The target is YukD, a type VII secretion system (Wss) protein from Paenibacillus.

Target sequence: MNYTVVTVIAMPSGKEFDLELPSDLPLQQLSPALLASVGDEIPEEAEPALRLSVSEYGLSWSDIDPGLTLQEAGVVDGMFMRVERV

Starting nanobody: EVQLVESGGGLVQAGDSLRLSCTASGRTSSSYSMAWFRQAPGKEREFVSVIRSSDGRTDYADSVRGRFSISADSAKNTVYLQMNSLKPEDTAVYYCAVILIFIRGTGPRPFVVDHWGQGTQVTVSS

A model of the two together, with the target as the first chain:
Amino acid sequence: MNYTVVTVIAMPSGKEFDLELPSDLPLQQLSPALLASVGDEIPEEAEPALRLSVSEYGLSWSDIDPGLTLQEAGVVDGMFMRVERV
Amino acid sequence: EVQLVESGGGLVQAGDSLRLSCTASGRTSSSYSMAWFRQAPGKEREFVSVIRSSDGRTDYADSVRGRFSISADSAKNTVYLQMNSLKPEDTAVYYCAVILIFIRGTGPRPFVVDHWGQGTQVTVSS
């Protein structure tokens, strides 16, 4: 299992967290752990619906399908990802 | 779902060695990073050691560095903790864990654990 280093920005608060995330699991499968990493609450076992967007330099953002892995979405070390519960 | 089965705990004397094993089974996509934690009576659970699945790099808590050694047999989905020069301070329940996310920085929680084992007791008498 490979890990990718990503700065995760929790929306709407804007708080930033430096995480190493599994690059070959679907992001939707990671959704409870992503929320636990950036918040005080641990979600129930359900896969919370997330809006995810990524940016190489924090200037231009592209939404990504949570059904993709980071590898499939082309996310590499040092990129940014916004995470928002919908 | 991942299931973790620990073994190898017991009662030993100071200076002795023990080897713990933890086997992961269940429906996981690939091997994860595996770690050992421990919890002494009246204390919070603390990190002991981790082995990264990506490159086999290891890390240790300062209190065990040089005495404990973590290794893995990926073909068997098993991680081992070799504990040498045991001290009474090492007395604890030792937990195997699957690490899902590493959290960088100085926060109180450096990992998100995906699964915990039930633990195995290690008791080191003087």

The site spans the target's N-terminus (M1 to V5), a strand from D18 to P22, loop residue L25 and a largely hydrophobic helix face from L30 to S37. The nanobody's CDR3 runs along the strand and rests on the helix, while CDR1 and CDR2 approach the N-terminus. Numbering is sequential along each chain, not by an antibody scheme.

All complexes here are computed models, and all outcomes are predictions rather than measurements. Each mutant is made from the best nanobody so far, the incumbent, and compared with it.

## Mutant 1

Q: Any binding penalty from R104L and P108R?

A: None is predicted, and no bonus either. Leucine gives up arginine's salt bridge with target E20 but still lies against target V5, D18 and E20 and keeps the backbone hydrogen bond with D18. Position 108 has no lasting contact either way. The salt bridge appears dispensable, and the starting design stays.

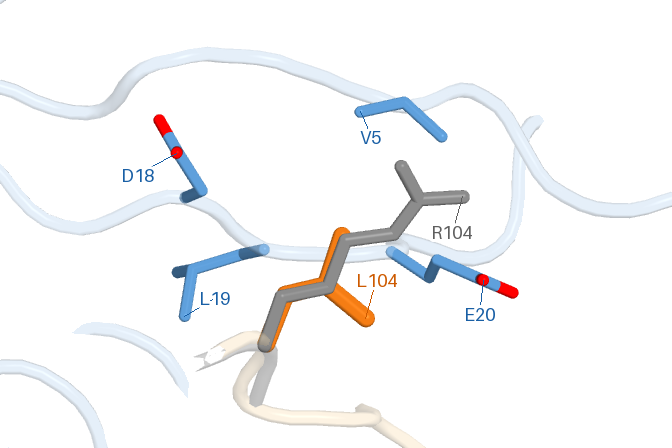
R104L beside target V5, D18, L19 and E20, with the old side chain gray, the new one orange and target residues blue. In every panel, a dashed line is a polar contact in that particular model; the text goes by what most predictions agree on, which may be fewer bonds.

## Mutant 2

Q: Any binding benefit from F102Y?

A: None. It is a large predicted liability. F102 rests on target Y3 and E20 and pairs its backbone with E20, whereas the mutant has no reliably modelled placement. That leaves no contacts to explain why an added hydroxyl costs so much in this sequence.

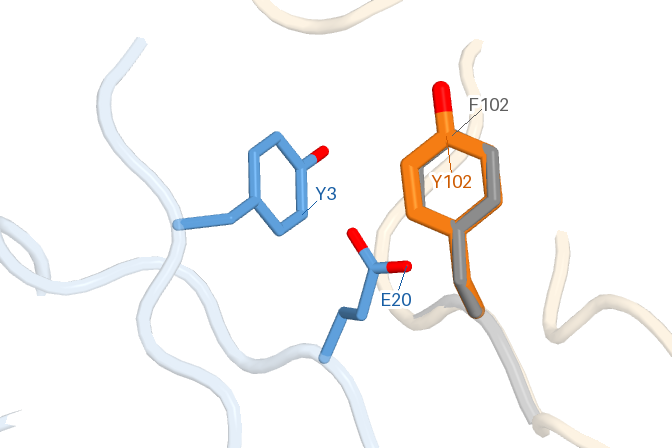
F102Y with target Y3 and E20.

## Mutant 3

Q: Does the Y32W, I101L, V112P mutant bind less well than the incumbent?

A: Yes, far less well in the prediction, with no convincing complex. In the incumbent, Y32 touches target M1 and L25, I101 sits between the target's strand and helix, and V112 meets target A33 and S37. A larger ring, shifted branching or a proline's rigid backbone could each spoil that fit.

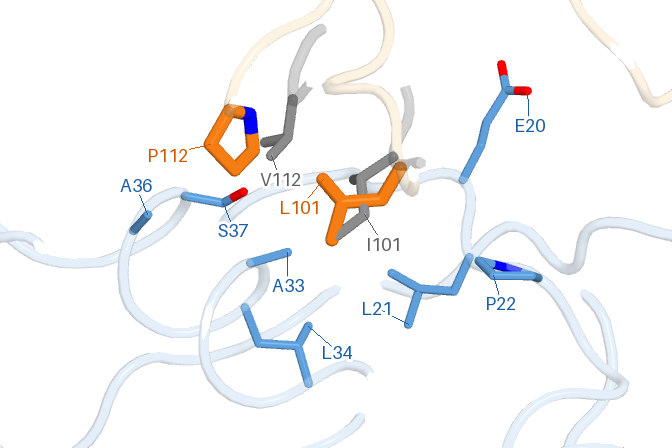
I101L and V112P with target E20 to P22, A33, L34, A36 and S37.

## Mutant 4

Q: Is binding impaired by L100F?

A: Yes, predicted binding is severely impaired. L100 nestles against target P22, L30 and A33, but with phenylalanine no dependable binding geometry emerges. Both residues are hydrophobic, so the ring's size or shape is the likely problem.

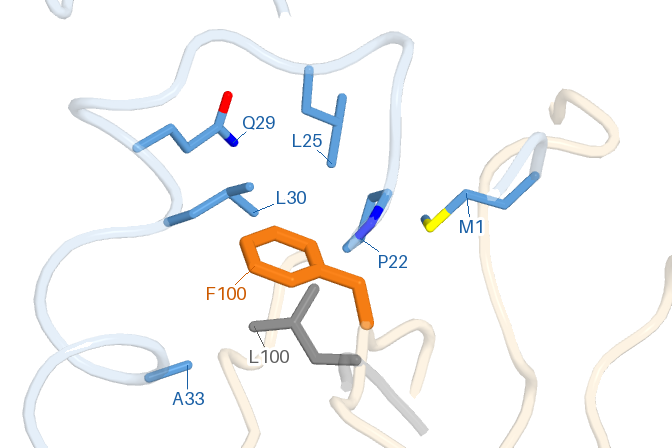
L100F among target M1, P22, L25, Q29, L30 and A33.

## Mutant 5

Q: Any binding penalty from S31D, S33D and R104L?

A: None; they bring a predicted bonus, and this mutant becomes the incumbent. Where S31 only grazes target M1, D31 forms a backbone-to-backbone hydrogen bond with it. D33 contacts the target only lightly, as serine does, and binder L100 gains a backbone hydrogen bond to target Y3. L104 keeps the backbone bond with target D18 but loses the V5 contact and the E20 salt bridge. The aspartates may help seat the loops, though no single mutation can be credited.

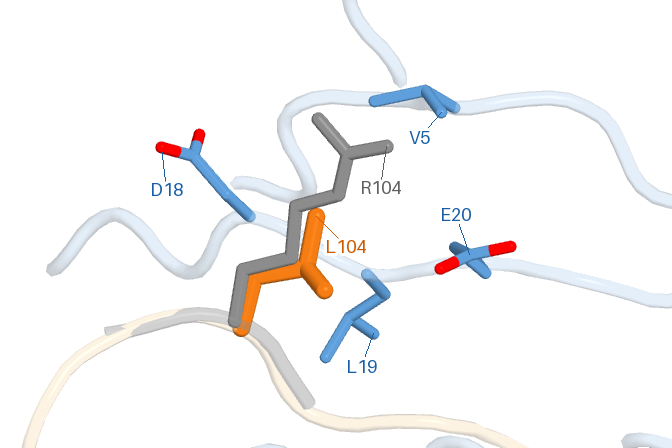
R104L with target V5, D18, L19 and E20.

## Mutant 6

Q: Any binding benefit from L100V and I101E?

A: None. The pair is a major predicted liability, and the nanobody cannot be placed with confidence. Valine shortens the side chain that reaches target P22, L30 and A33. Glutamate puts a charge where I101 lies among target L19, L21, A33 and L34. Burying that charge is probably costly, but the two effects are not separated.

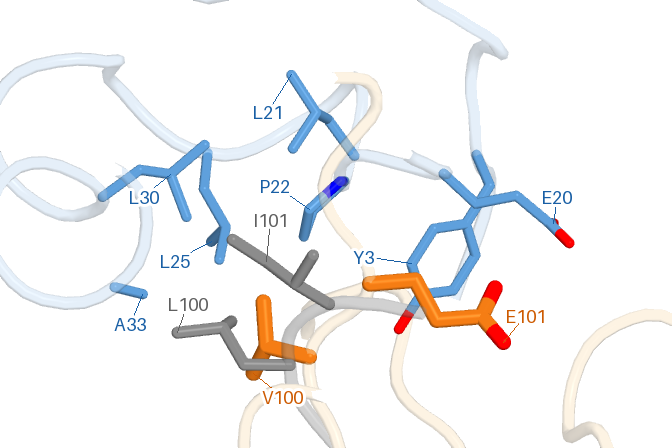
I101E and L100V laid onto the earlier design's pose, near target Y3, L21, P22, L30 and A33.

## Mutant 7

Q: Does the F102Y mutant of this incumbent bind less well than its parent?

A: No, it is predicted to bind far better, and it takes over as incumbent. Tyrosine keeps phenylalanine's contacts with target Y3 and E20, including the backbone bond, while binder L100 loses touch with target A33. These contacts do not explain the gain. The same mutation fares very badly in mutant 2, so its effect evidently depends on the background, which now includes D31, D33 and L104.

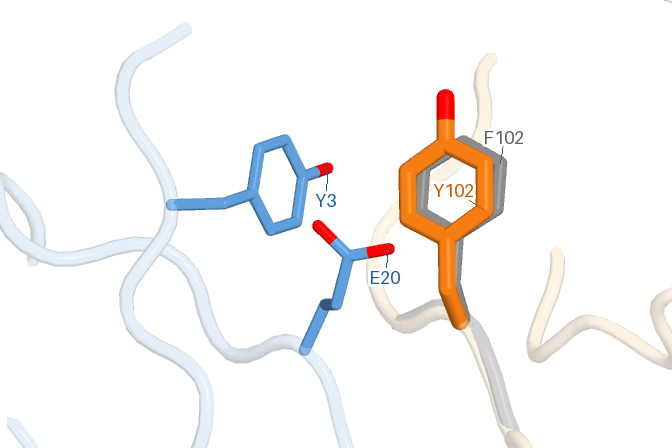
F102Y beside target Y3 and E20.

## Mutant 8

Q: Is binding impaired by D55G and P110E?

A: Not at all; predicted binding is enhanced, and both mutations are carried forward. Neither position holds a contact with the target before or after, but binder L100 regains target A33. Adding glycine and removing proline both loosen a backbone, so the benefit may come indirectly through loop shape.

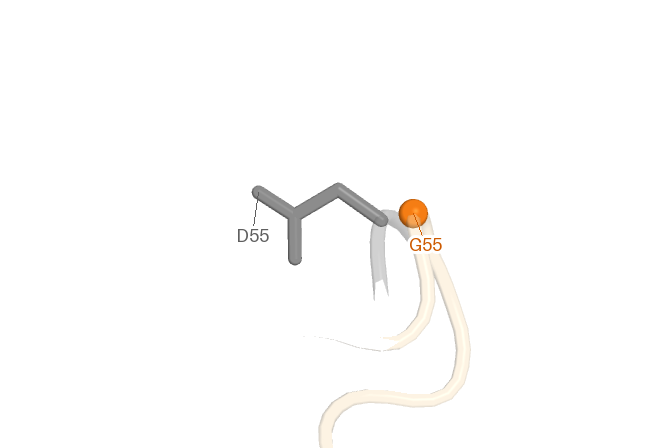
D55G, with no target residue close enough to be drawn.

## Mutant 9

Q: Any binding penalty from T28S, S53G and F111Y?

A: Yes, a predicted penalty. S53 hydrogen-bonds to the backbone of target M1, while glycine, lacking the hydroxyl, merely brushes it. Positions 28 and 111 remain without steady contacts. Binder L100 also slips off target A33, and binder V112 off target A36. The lost hydrogen bond is a plausible cause, though it is not isolated.

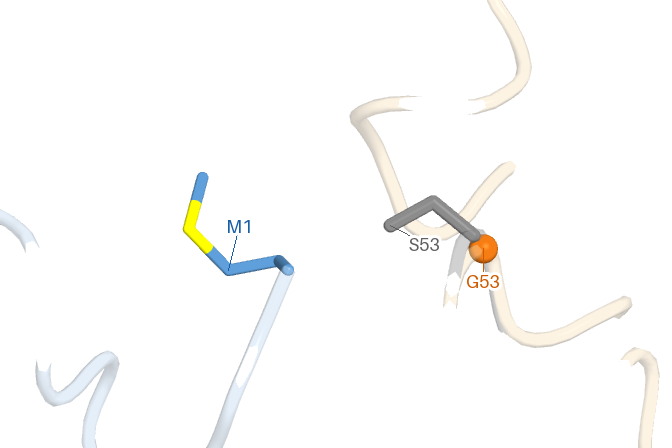
S53G next to target M1.

## Mutant 10

Q: Any binding benefit from D33N and S54V?

A: None. Together they are a large predicted liability. N33 engages the target more than aspartate does, with packing and a backbone hydrogen bond at Y3 and a hydrogen bond to E20. However, V54 cannot make serine's hydrogen bond to target N2. Binder S53 also loses its bond to target M1, and binder L100 its hold on target Y3 and A33. The new contacts apparently fail to repay these losses.

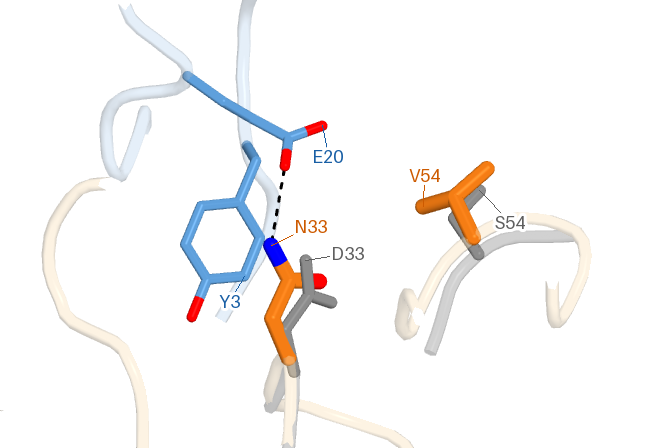
D33N and S54V with target Y3 and E20, the old binder laid onto the new pose.

## Mutant 11

Q: Does the S53G, Y102R, G107D mutant bind less well than the incumbent?

A: Yes, less well in the model. G53 loses the bond to target M1. R102 keeps the backbone pairing with target E20 but not the ring's packing on Y3 and E20, and position 107 stays out of contact. The backbone bonds from binder I99 and L100 to target Y3 vanish, and binder D33 sits near the like-charged target E20. Several changes may share the blame.

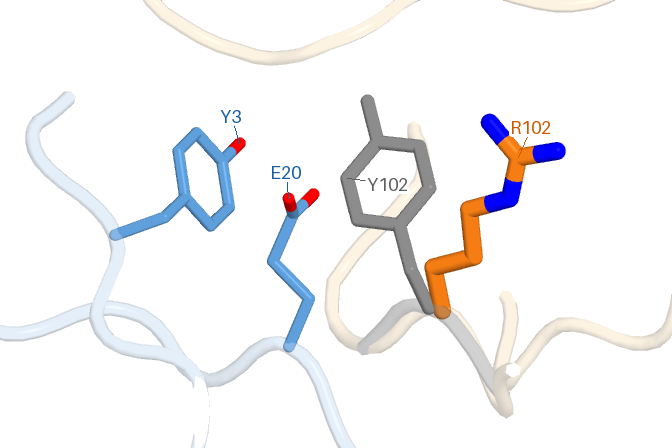
Y102R with target Y3 and E20.

## Mutant 12

Q: Is binding impaired by R52Y, S53M and I103L?

A: Yes, predicted binding is greatly impaired. Y52 forfeits the salt bridge with target E20 and M53 the hydrogen bond to target M1, and neither finds a replacement. L103 still meets target L19 but no longer S37. Losing the polar anchors of CDR2 probably matters, although the CDR3 mutation may contribute.

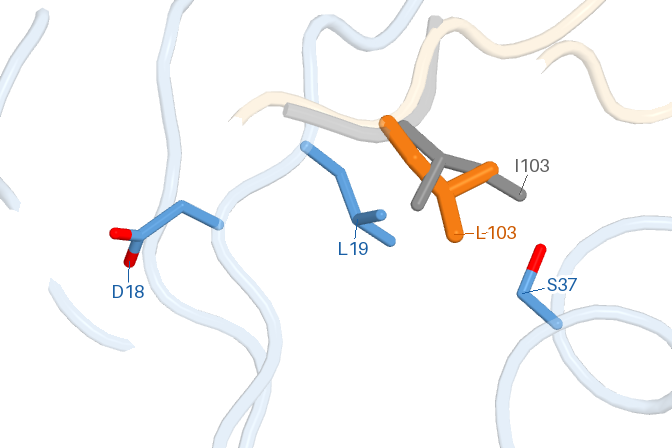
I103L with target D18, L19 and S37.

## Mutant 13

Q: Any binding penalty from L104F?

A: Yes, a penalty is predicted. Phenylalanine reproduces leucine's backbone bond with target D18 and its packing along D18, L19 and E20, while binder V112 loses target A36. The ring finds no new partner and may nudge the loop, but the local contacts do not explain the decline.

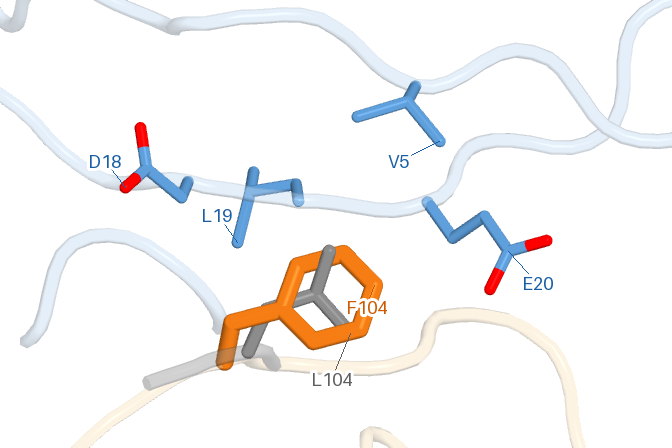
L104F with target V5, D18, L19 and E20.

## Mutant 14

Q: Any binding benefit from Y102R alone?

A: None. It is a severe predicted liability. The backbone bond with target E20 survives, but the packing on Y3 and E20 goes, as do the bonds from binder I99 and L100 to target Y3. Binder D33 again approaches the negative target E20. Although arginine might seem a natural partner for that glutamate, no salt bridge forms, and the aromatic ring appears to organize this region. The milder loss in mutant 11 suggests that effects do not simply add.

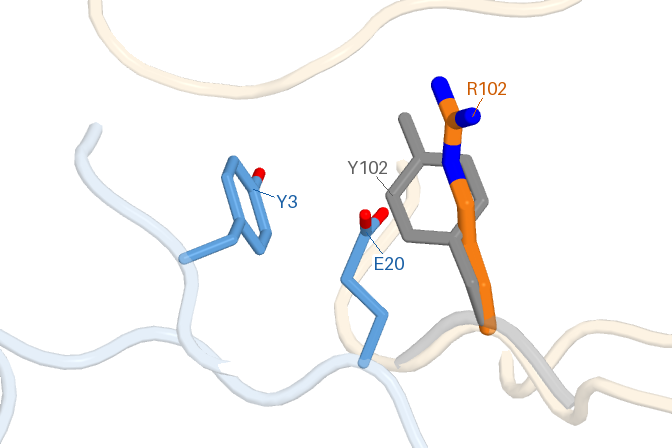
Y102R beside target Y3 and E20.

## Mutant 15

Q: Does the Y32R, S54G, Y102N mutant bind less well than the incumbent?

A: Yes, it is expected to bind less well. R32 trades contact with target M1 for Y3 and a salt bridge with target D24. N102 adds a hydrogen bond to target E20 but leaves Y3, and G54 drops the bond to target N2. Binder S53 and L100 lose their hydrogen bonds too, while binder D33 gains one to target Y3 but nears E20's negative charge. Again, new polar contacts seem a poor exchange for the existing arrangement.

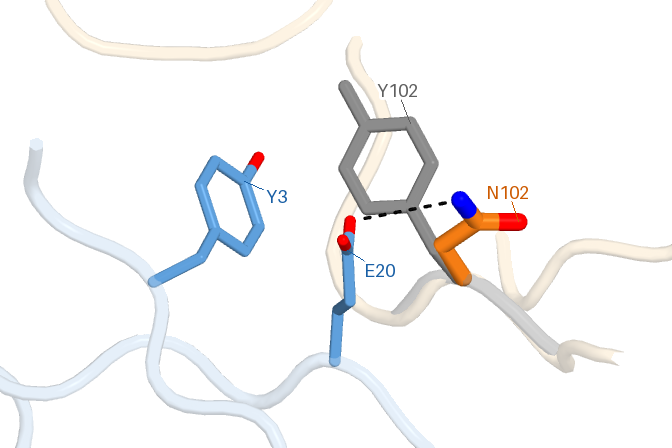
Y102N with target Y3 and E20.

## Mutant 16

Q: Is binding impaired by S53G, I99V and L104R?

A: Yes, modelled binding is impaired. G53 loses its hydrogen bond to target M1, although binder S54 picks one up. V99 keeps the backbone bond to target Y3. R104 reaches target V5 instead of L19 without restoring the E20 salt bridge, and binder V112 loses target A36. Every mutant carrying S53G falls behind, which implicates that mutation, but it is never tested alone.

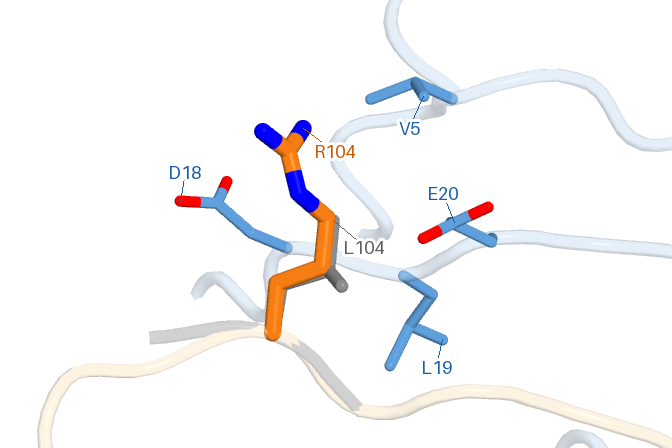
L104R with target V5, D18, L19 and E20.

## The resulting design

The best design is mutant 8, which carries S31D, S33D, D55G, F102Y, R104L and P110E. It is predicted to bind far better than the starting nanobody, and its interface is modelled with confidence.

Final sequence: EVQLVESGGGLVQAGDSLRLSCTASGRTSSDYDMAWFRQAPGKEREFVSVIRSSGGRTDYADSVRGRFSISADSAKNTVYLQMNSLKPEDTAVYYCAVILIYILGTGPREFVVDHWGQGTQVTVSS

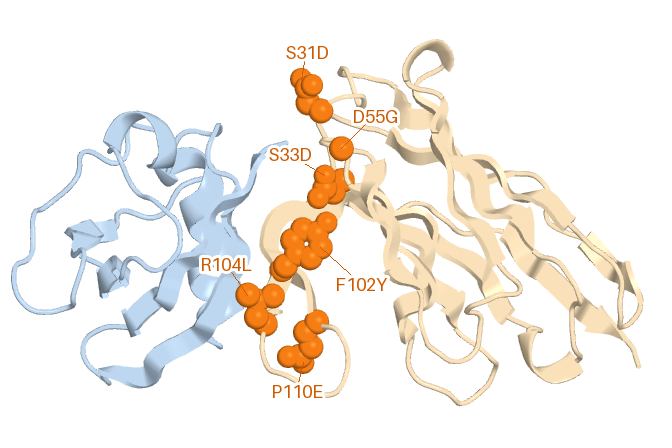
The whole final complex, with the target pale blue, the binder pale orange and side chains that differ from the start as orange spheres.

## What this target wants

The predictions favor a CDR3 that pairs its backbone with the target strand, through binder positions 102 and 104, and hydrogen-bonds to target Y3 through 99 and 100. Aliphatic side chains at binder L100, I101, I103 and V112 cover the hydrophobic surface of the strand and helix. Position 102 favors an aromatic ring against target Y3 and E20, with tyrosine preferred in the background containing D31, D33 and L104. Leucine suffices at 104.

In CDR2, the favored design keeps R52 opposite target E20 and small hydroxyl side chains at 53 and 54 for target M1 and N2, though this evidence comes from combined mutations. Residues away from the interface can help too, as G55 and E110 do together.

The predictions argue against phenylalanine at binder position 100 or 104 and arginine at 102 and, less directly, against a charge at 101 or removal of the CDR2 serines. They also discourage adding polar contacts at the expense of the existing packing and hydrogen bonds around the target's N-terminus.